The target is a DUF721 domain-containing protein from Candidatus Marinimicrobia, or possibly one domain of it. Its site is mostly helical, combining greasy and aromatic side chains with charged ones, and extends onto a nearby strand.

Target sequence: MMKSIKGPLTALLTRLTGPRALIEHEAFHKWREVVGEKIAAVTEPEKIVSGVLYVRVRDHVWRNELMMMSGELVERYRSLMGETVVKKIKFI

Starting design, a 90-residue minibinder: SNLTNEEIAEKYAKEFSEAVEKYPNDEKKRHAALKKVVEKLVEALKPKKHKGIKVAVILTFFDNVPEDQQEEAGLVLIEVLEEEGKKLFQ

This is the structural model for those sequences.
């Protein structure tokens, strides 16, 4: 079911922030799809700087596993969004 | 620490819905109350460093408002952002 007002709202946000912020929003929004519910519940994307997505990890037991998966996660982002938004993921 | 970005969006969506229900027949009081809720959301977002995070929280807030209230939420959001959006995204 389409929400007609969401279109004008999104257009205003794009005008206020530029297309880069909208792309960053989509990368943050896609995090849950990329990693799944279990990992998303213990993580939070925080910022993108020069193609590097910084993700806060609230449960340190996941940190090493996520670091070892980071190449696969970047590939999932490329599949979902194209290659230019998320080039590397760092866990903080 | 404090509330996550998702928790912020959920908190203010709940406050929005409660304000709609508080003033079912008084459109002026409802609008004023709803505008205050959205202004508080905007104030909560001002300290965040990244525009993309602010956008994500705003859209998550919108998605968390009950479907039958989303048109009103979108209109109030647009009104507030037309007034304060430049400052928010400075």
């Amino acid at each position: 079911m389409m929400k007609s007002i969401k279109g004008p709202l999104t257009a205003l946000l794009t005008r206020l922030t530029g297309p880069r912020a909208l792309i960053e929003h989509e990368a943050f929004h896609k995090w849950r799809e990329v990693v799944g519910e279990k990992i998303a519940a213990v993580t939070e994307p925080e910022k993108i700087v020069s193609g590097v997505l910084y993700v806060r990890v609230r449960d340190h037991v996941w940190r090493n596993e996520l670091m070892m998966m980071s190449g696969e996660l970047v590939e999932r982002y490329r599949s979902l969004m194209g290659e230019t938004v998320v080039k590397k993921i760092k866990f903080i | 620490s404090n509330l996550t970005n998702e928790e912020i969006a959920e908190k203010y969506a709940k406050e929005f819905s409660e304000a709609v229900e508080k003033y079912p027949n008084d459109e002026k009081k409802r609008h004023a109350a709803l505008k205050k809720v959205v202004e508080k959301l905007v104030e909560a977002l001002k300290p965040k460093k990244h525009k993309g995070i602010k956008v994500a929280v705003i859209l998550t807030f919108f998605d968390n408002v009950p479907e039958d209230q989303q048109e009103e939420a979108g209109l109030v959001l647009i009104e507030v952002l037309e007034e304060e959006g430049k400052k928010l995204f400075q």

At the start, the binder's third and fourth helices cover target Ile5, Leu9, Leu12, Leu13 and Leu16, and the third also reaches His25 and Phe28. Its first helix meets target Glu44 and Arg32. Each trial mutates the best design so far, called the reference. All structures and binding effects here are predicted by computer rather than measured in a lab.

## Trial 1: Positions 53 and 67

What does I53A+E67K do, with one mutation in the third helix and one in the fourth?

Prediction: The design ranks about level with the reference, which stays. Binder Ile53 rests against target Phe28 and Glu46, whereas the shorter alanine only grazes Phe28. Position 67 has no lasting target contact with either charge. The lost packing seems affordable in this setting.

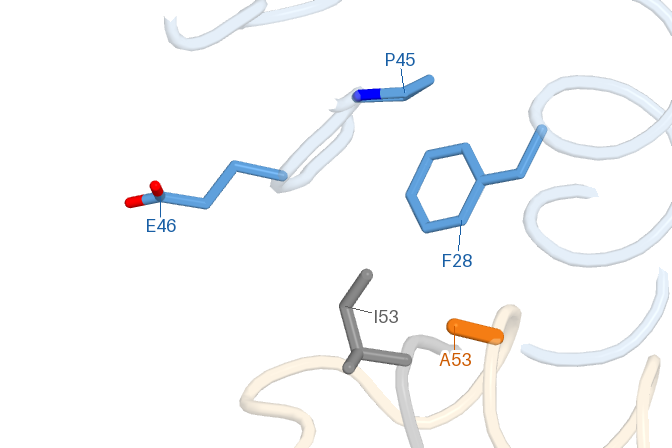
I53A near target Phe28, Pro45 and Glu46, with the old side chain gray, the new one orange and target residues blue. In every panel, a dashed line is a polar contact in that particular model; the discussion ignores those that don't recur across predictions.

## Trial 2: Positions 62 and 82

How does F62I+E82W fare?

Prediction: The modelled interaction gets weaker, and both mutations are dropped. Binder Phe62 spans target Ile5, Lys6 and Leu9, but isoleucine reaches only Leu9. Trp82 touches target Leu12 just as the glutamate does, and binder Ala56 gains contact with target Phe28. Losing the broad aromatic ring is a plausible cause, though the mutations are not separated.

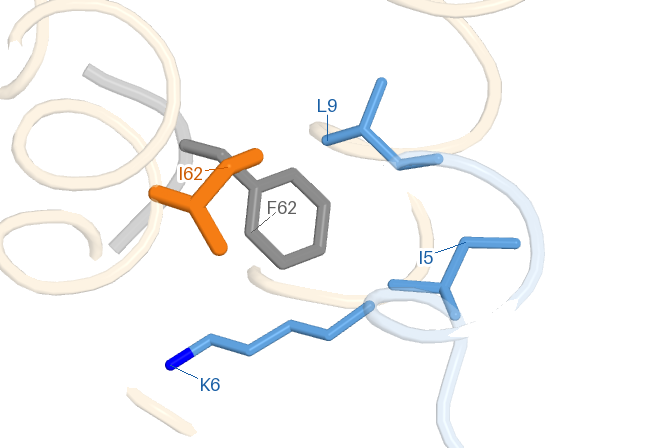
F62I beside target Ile5, Lys6 and Leu9.

## Trial 3: Positions 59 and 75

What happens with L59M+L75A?

Prediction: The ranking hardly moves, so the reference stands. In the third helix, the flexible Met59 keeps leucine's contacts with target Leu9, Leu13 and His25 and adds Lys6 and Thr10. In the fourth, Ala75 nearly lets go of target Ile5. A gain may offset a loss, or neither may matter much.

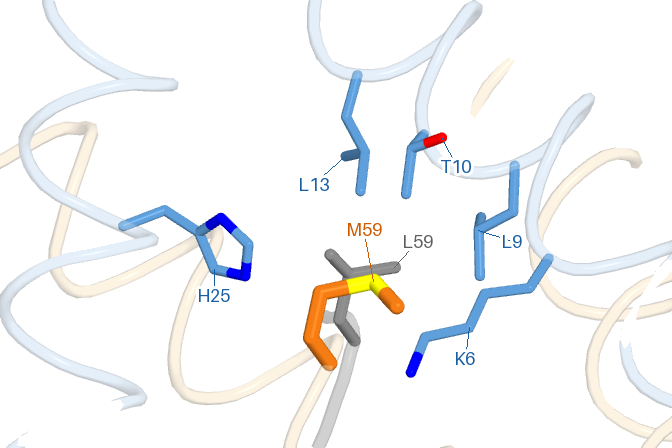
L59M among target Lys6, Leu9, Thr10, Leu13 and His25.

## Trial 4: Position 76

Does V76I, in the fourth helix, make a difference?

Prediction: It scores about even with the reference and is not kept. Neither side chain holds a contact with the target, so the extra carbon has little to work with. Binder Ala56 picks up target Phe28, to no evident benefit.

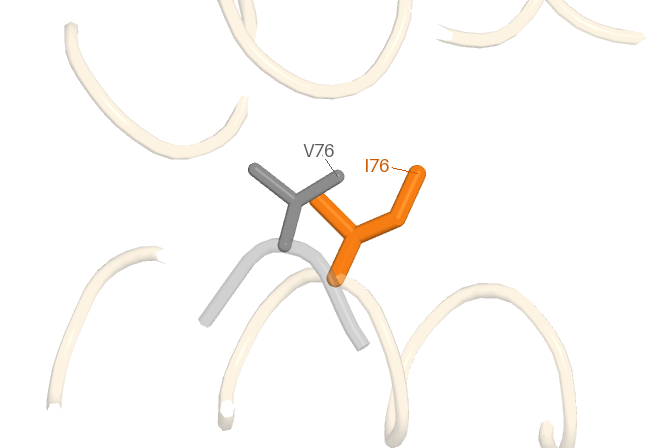
V76I, with no target residue near enough to draw.

## Trial 5: Positions 50 and 56

What comes of H50D+A56E, in a loop and the third helix that follows it?

Prediction: The modelled interface improves, and this becomes the reference. Where binder Ala56 touches only target His25, glutamate lies along His25, Phe28 and His29 and hydrogen-bonds to both histidines. Asp50 retains histidine's contact with target Lys47 and adds Phe28, although it sits near the like charge of Glu24. The longer reach at 56 is an attractive explanation, but either mutation could contribute.

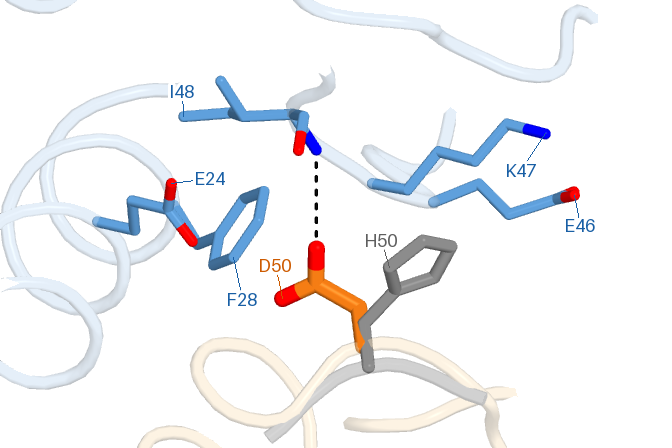
H50D near target Glu24, Phe28, Glu46, Lys47 and Ile48.

## Trial 6: Position 56

How does E56M compare?

Prediction: This design is expected to be a stronger binder, and it takes over as the reference. Methionine gives up the hydrogen bonds but still lies against target His25, Phe28 and His29. These rings apparently favor a nonpolar partner, perhaps because partly burying a carboxylate costs more than its hydrogen bonds repay.

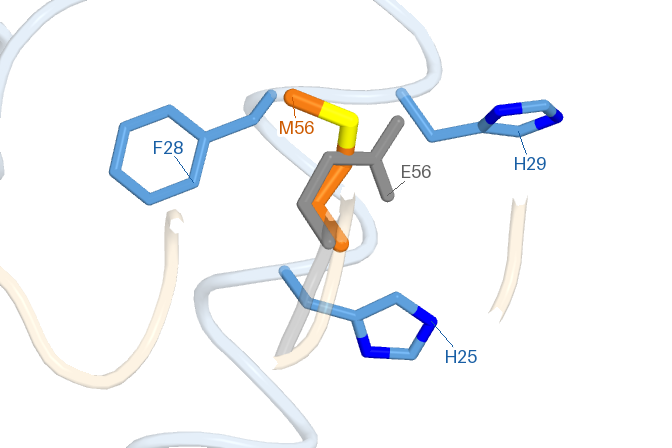
E56M against target His25, Phe28 and His29.

## Trial 7: Position 76 again

What does V76I do on the present reference?

Prediction: The modelled interaction is essentially unchanged, and valine stays. Position 76 again makes no sustained contact with the target, which fits its indifference to this small change.

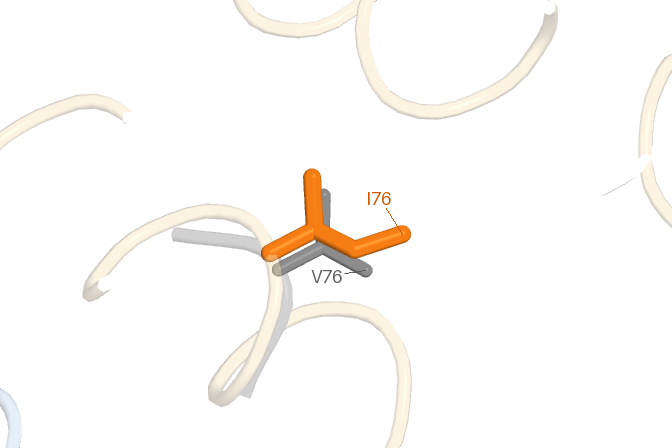
V76I, with no target residue within drawing range.

## Trial 8: Position 63

What is the effect of D63P, in the third helix?

Prediction: It scores far below the reference and is discarded. Binder Asp63 forms a salt bridge with target Lys6, while proline has no stable target contact. Proline also lacks the backbone hydrogen that helices use for bonding, so the cost could reflect local distortion as well as the missing charge pair.

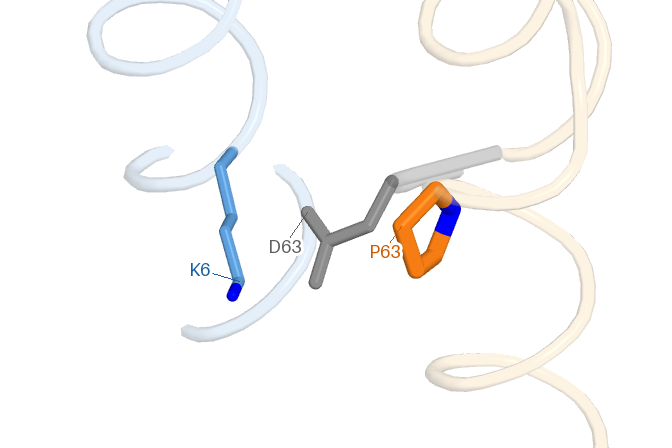
D63P near target Lys6.

## Trial 9: Positions 55 and 58

How does the third helix respond to V55L+I58V?

Prediction: The modelled interface deteriorates sharply, and the reference holds. Binder Leu55 meets target Leu13, Ala21 and Leu22 instead of valine's partner, His25. The shortened Val58 loses target Leu13. Farther away, binder Asn5 loses its hydrogen bonds and packing with target Glu44, suggesting that these modest size changes shift how the whole binder sits.

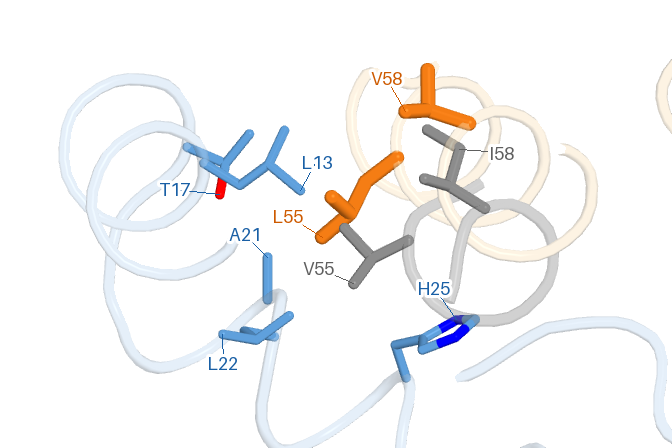
V55L+I58V near target Leu13, Thr17, Ala21, Leu22 and His25.

## Trial 10: Positions 53 and 63

Where does I53A+D63S land?

Prediction: It ranks much worse and is set aside. Binder Ala53 loses target Phe28 and Glu46, and Ser63 cannot replace the salt bridge to target Lys6. Binder Asp50 also leaves target Phe28, and Met56 leaves His29. The tolerance of I53A in trial 1 points toward Asp63, but that was a different reference, so the blame remains uncertain.

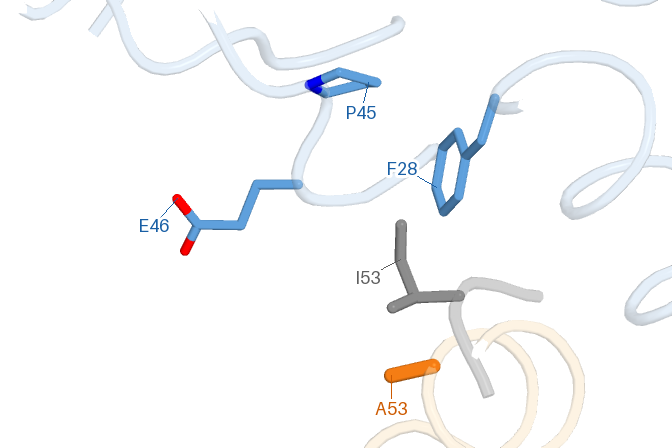
I53A beside target Phe28, Pro45 and Glu46.

## Trial 11: Positions 71 and 81

What follows from E71Q+L81E, both in the fourth helix?

Prediction: A far weaker binder is expected, and neither mutation is kept. The complex cannot be modelled with confidence, so the new contacts are unknown. In the reference, binder Glu71 only brushes target Ile5, while Leu81 sits against Leu12. Putting a charge on that greasy surface is the likelier problem.

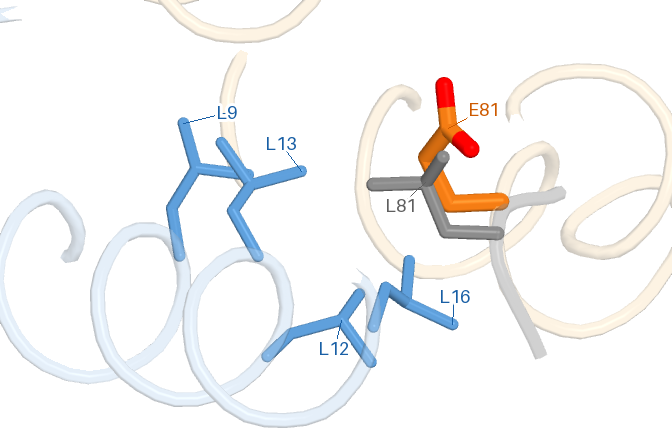
L81E near target Leu9, Leu12, Leu13 and Leu16.

## Trial 12: Positions 50 and 59

How does D50W+L59S turn out?

Prediction: The modelled interaction gets much weaker, leaving the reference in place. Binder Trp50 lies against target Glu46 and Lys47, giving up aspartate's contact with Phe28 and its hydrogen bond to the Ile48 backbone. Ser59 hydrogen-bonds to target His25 but abandons Leu9 and Leu13. Binder Met56 also loses target His29. Either the bulky loop residue or the small polar helix residue could be responsible.

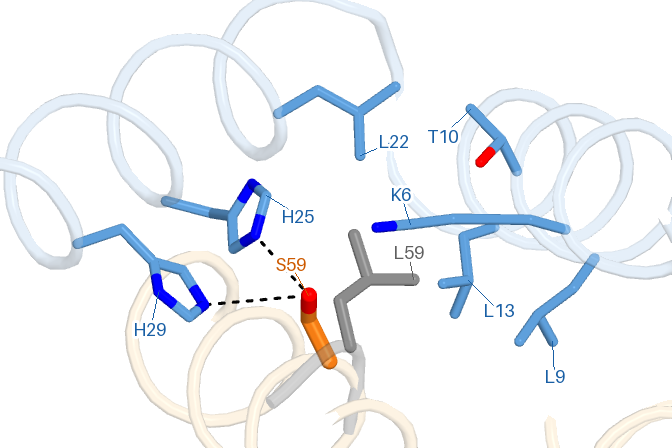
L59S with nearby target residues, including Leu9, Leu13, His25 and His29.

## Trial 13: Position 59

And L59T on its own?

Prediction: It ranks about the same, and leucine is retained. Threonine also loses target Leu9 and Leu13, but stays against His25 and hydrogen-bonds to His29, which may compensate. Losing those leucine contacts is therefore unlikely to explain trial 12 by itself.

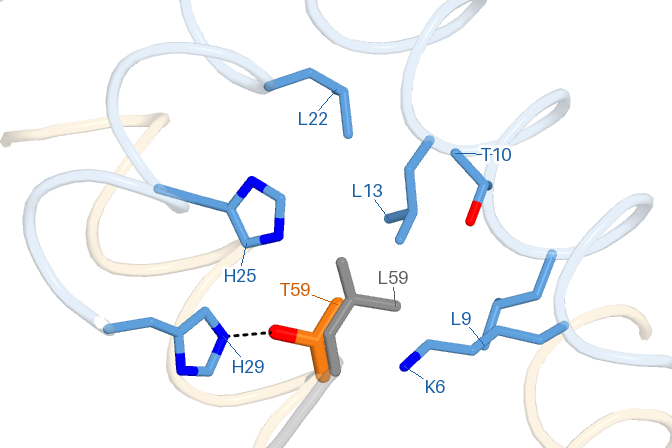
L59T with surrounding target residues, including Leu9, Leu13, His25 and His29.

## Trial 14: Positions 56 and 86

What does M56F+K86Q bring?

Prediction: The pair scores above the reference and replaces it. Binder Phe56 meets the same target His25, Phe28 and His29 as methionine, while Asp50 slips off Phe28. In the fourth helix, position 86 only skims target Leu16, before and after. A flat ring may fit the target's rings better, although this pair does not isolate that effect.

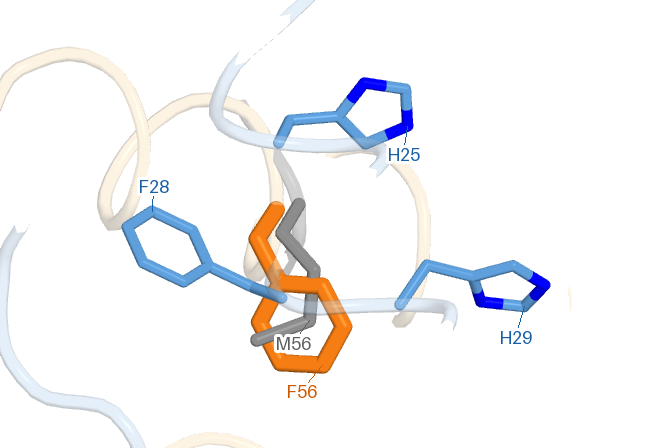
M56F against target His25, Phe28 and His29.

## Trial 15: Position 86

Does Q86E change the picture?

Prediction: The modelled interface neither improves nor deteriorates appreciably, so glutamine remains. Both side chains make only glancing contact with target Leu16, and adding a negative charge at this fringe seems to matter little.

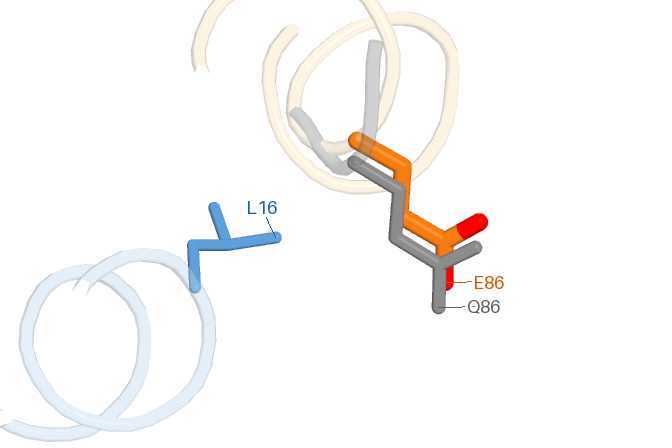
Q86E near target Leu16.

## Trial 16: Position 56 again

How does F56L measure up?

Prediction: It ranks worse, and phenylalanine stays. Leucine still touches target His25, Phe28 and His29, and binder Asp50 regains Phe28, so the contact partners alone do not explain the drop. Phenylalanine's larger, flatter surface probably suits these rings better.

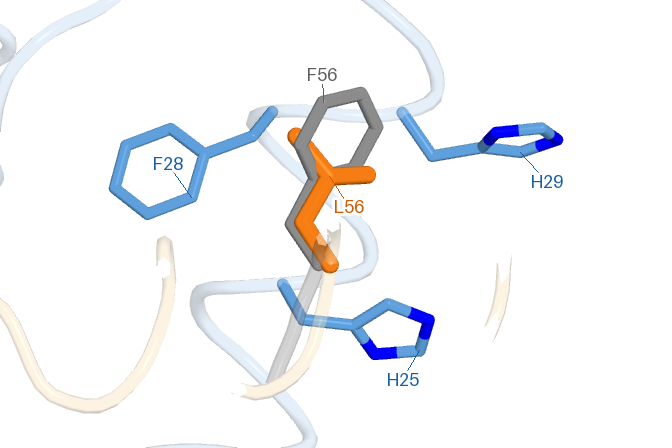
F56L beside target His25, Phe28 and His29.

## What the target wants

The best design comes from trial 14 and carries H50D+A56F+K86Q relative to the start. It ranks far better than the starting design, with a confidently predicted interface.

Final sequence: SNLTNEEIAEKYAKEFSEAVEKYPNDEKKRHAALKKVVEKLVEALKPKKDKGIKVFVILTFFDNVPEDQQEEAGLVLIEVLEEEGQKLFQ

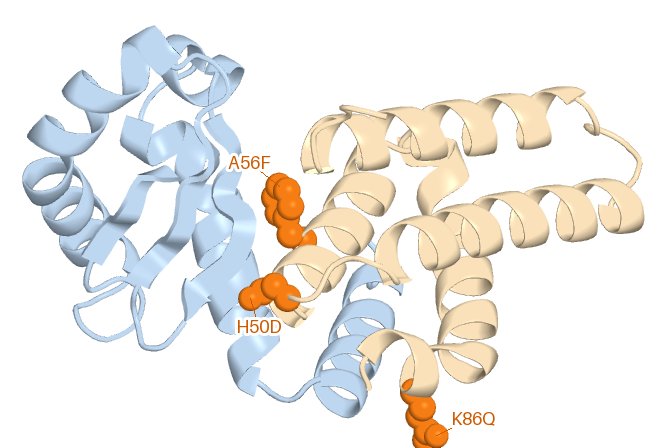
The whole final complex, with the target pale blue, the binder pale orange and side chains that differ from the start as orange spheres.

The predictions favor a large nonpolar side chain at binder position 56, facing target His25, Phe28 and His29. Methionine outranks glutamate there, and phenylalanine outranks leucine.

They also favor keeping the target's greasy helix covered, with aromatic Phe62 over Ile5 and Leu9, Ile58 on Leu13 and Leu81 on Leu12, though the evidence for each comes from paired mutations. Binder Ile78 and Phe89 extend that cover but are untested. Position 59 accepts leucine or threonine, and positions 76 and 86 tolerate the small changes tried.

Around the edge, the favored design keeps acidic Asp63 paired with target Lys6, Glu6 with target Arg32, and Asn5 hydrogen-bonded to target Glu44. Asp50 is retained, though its own contribution is unresolved. The predictions argue against proline at 63 and suggest caution with a charge at 81, resizing 55 and 58 together, or combining tryptophan at 50 with serine at 59.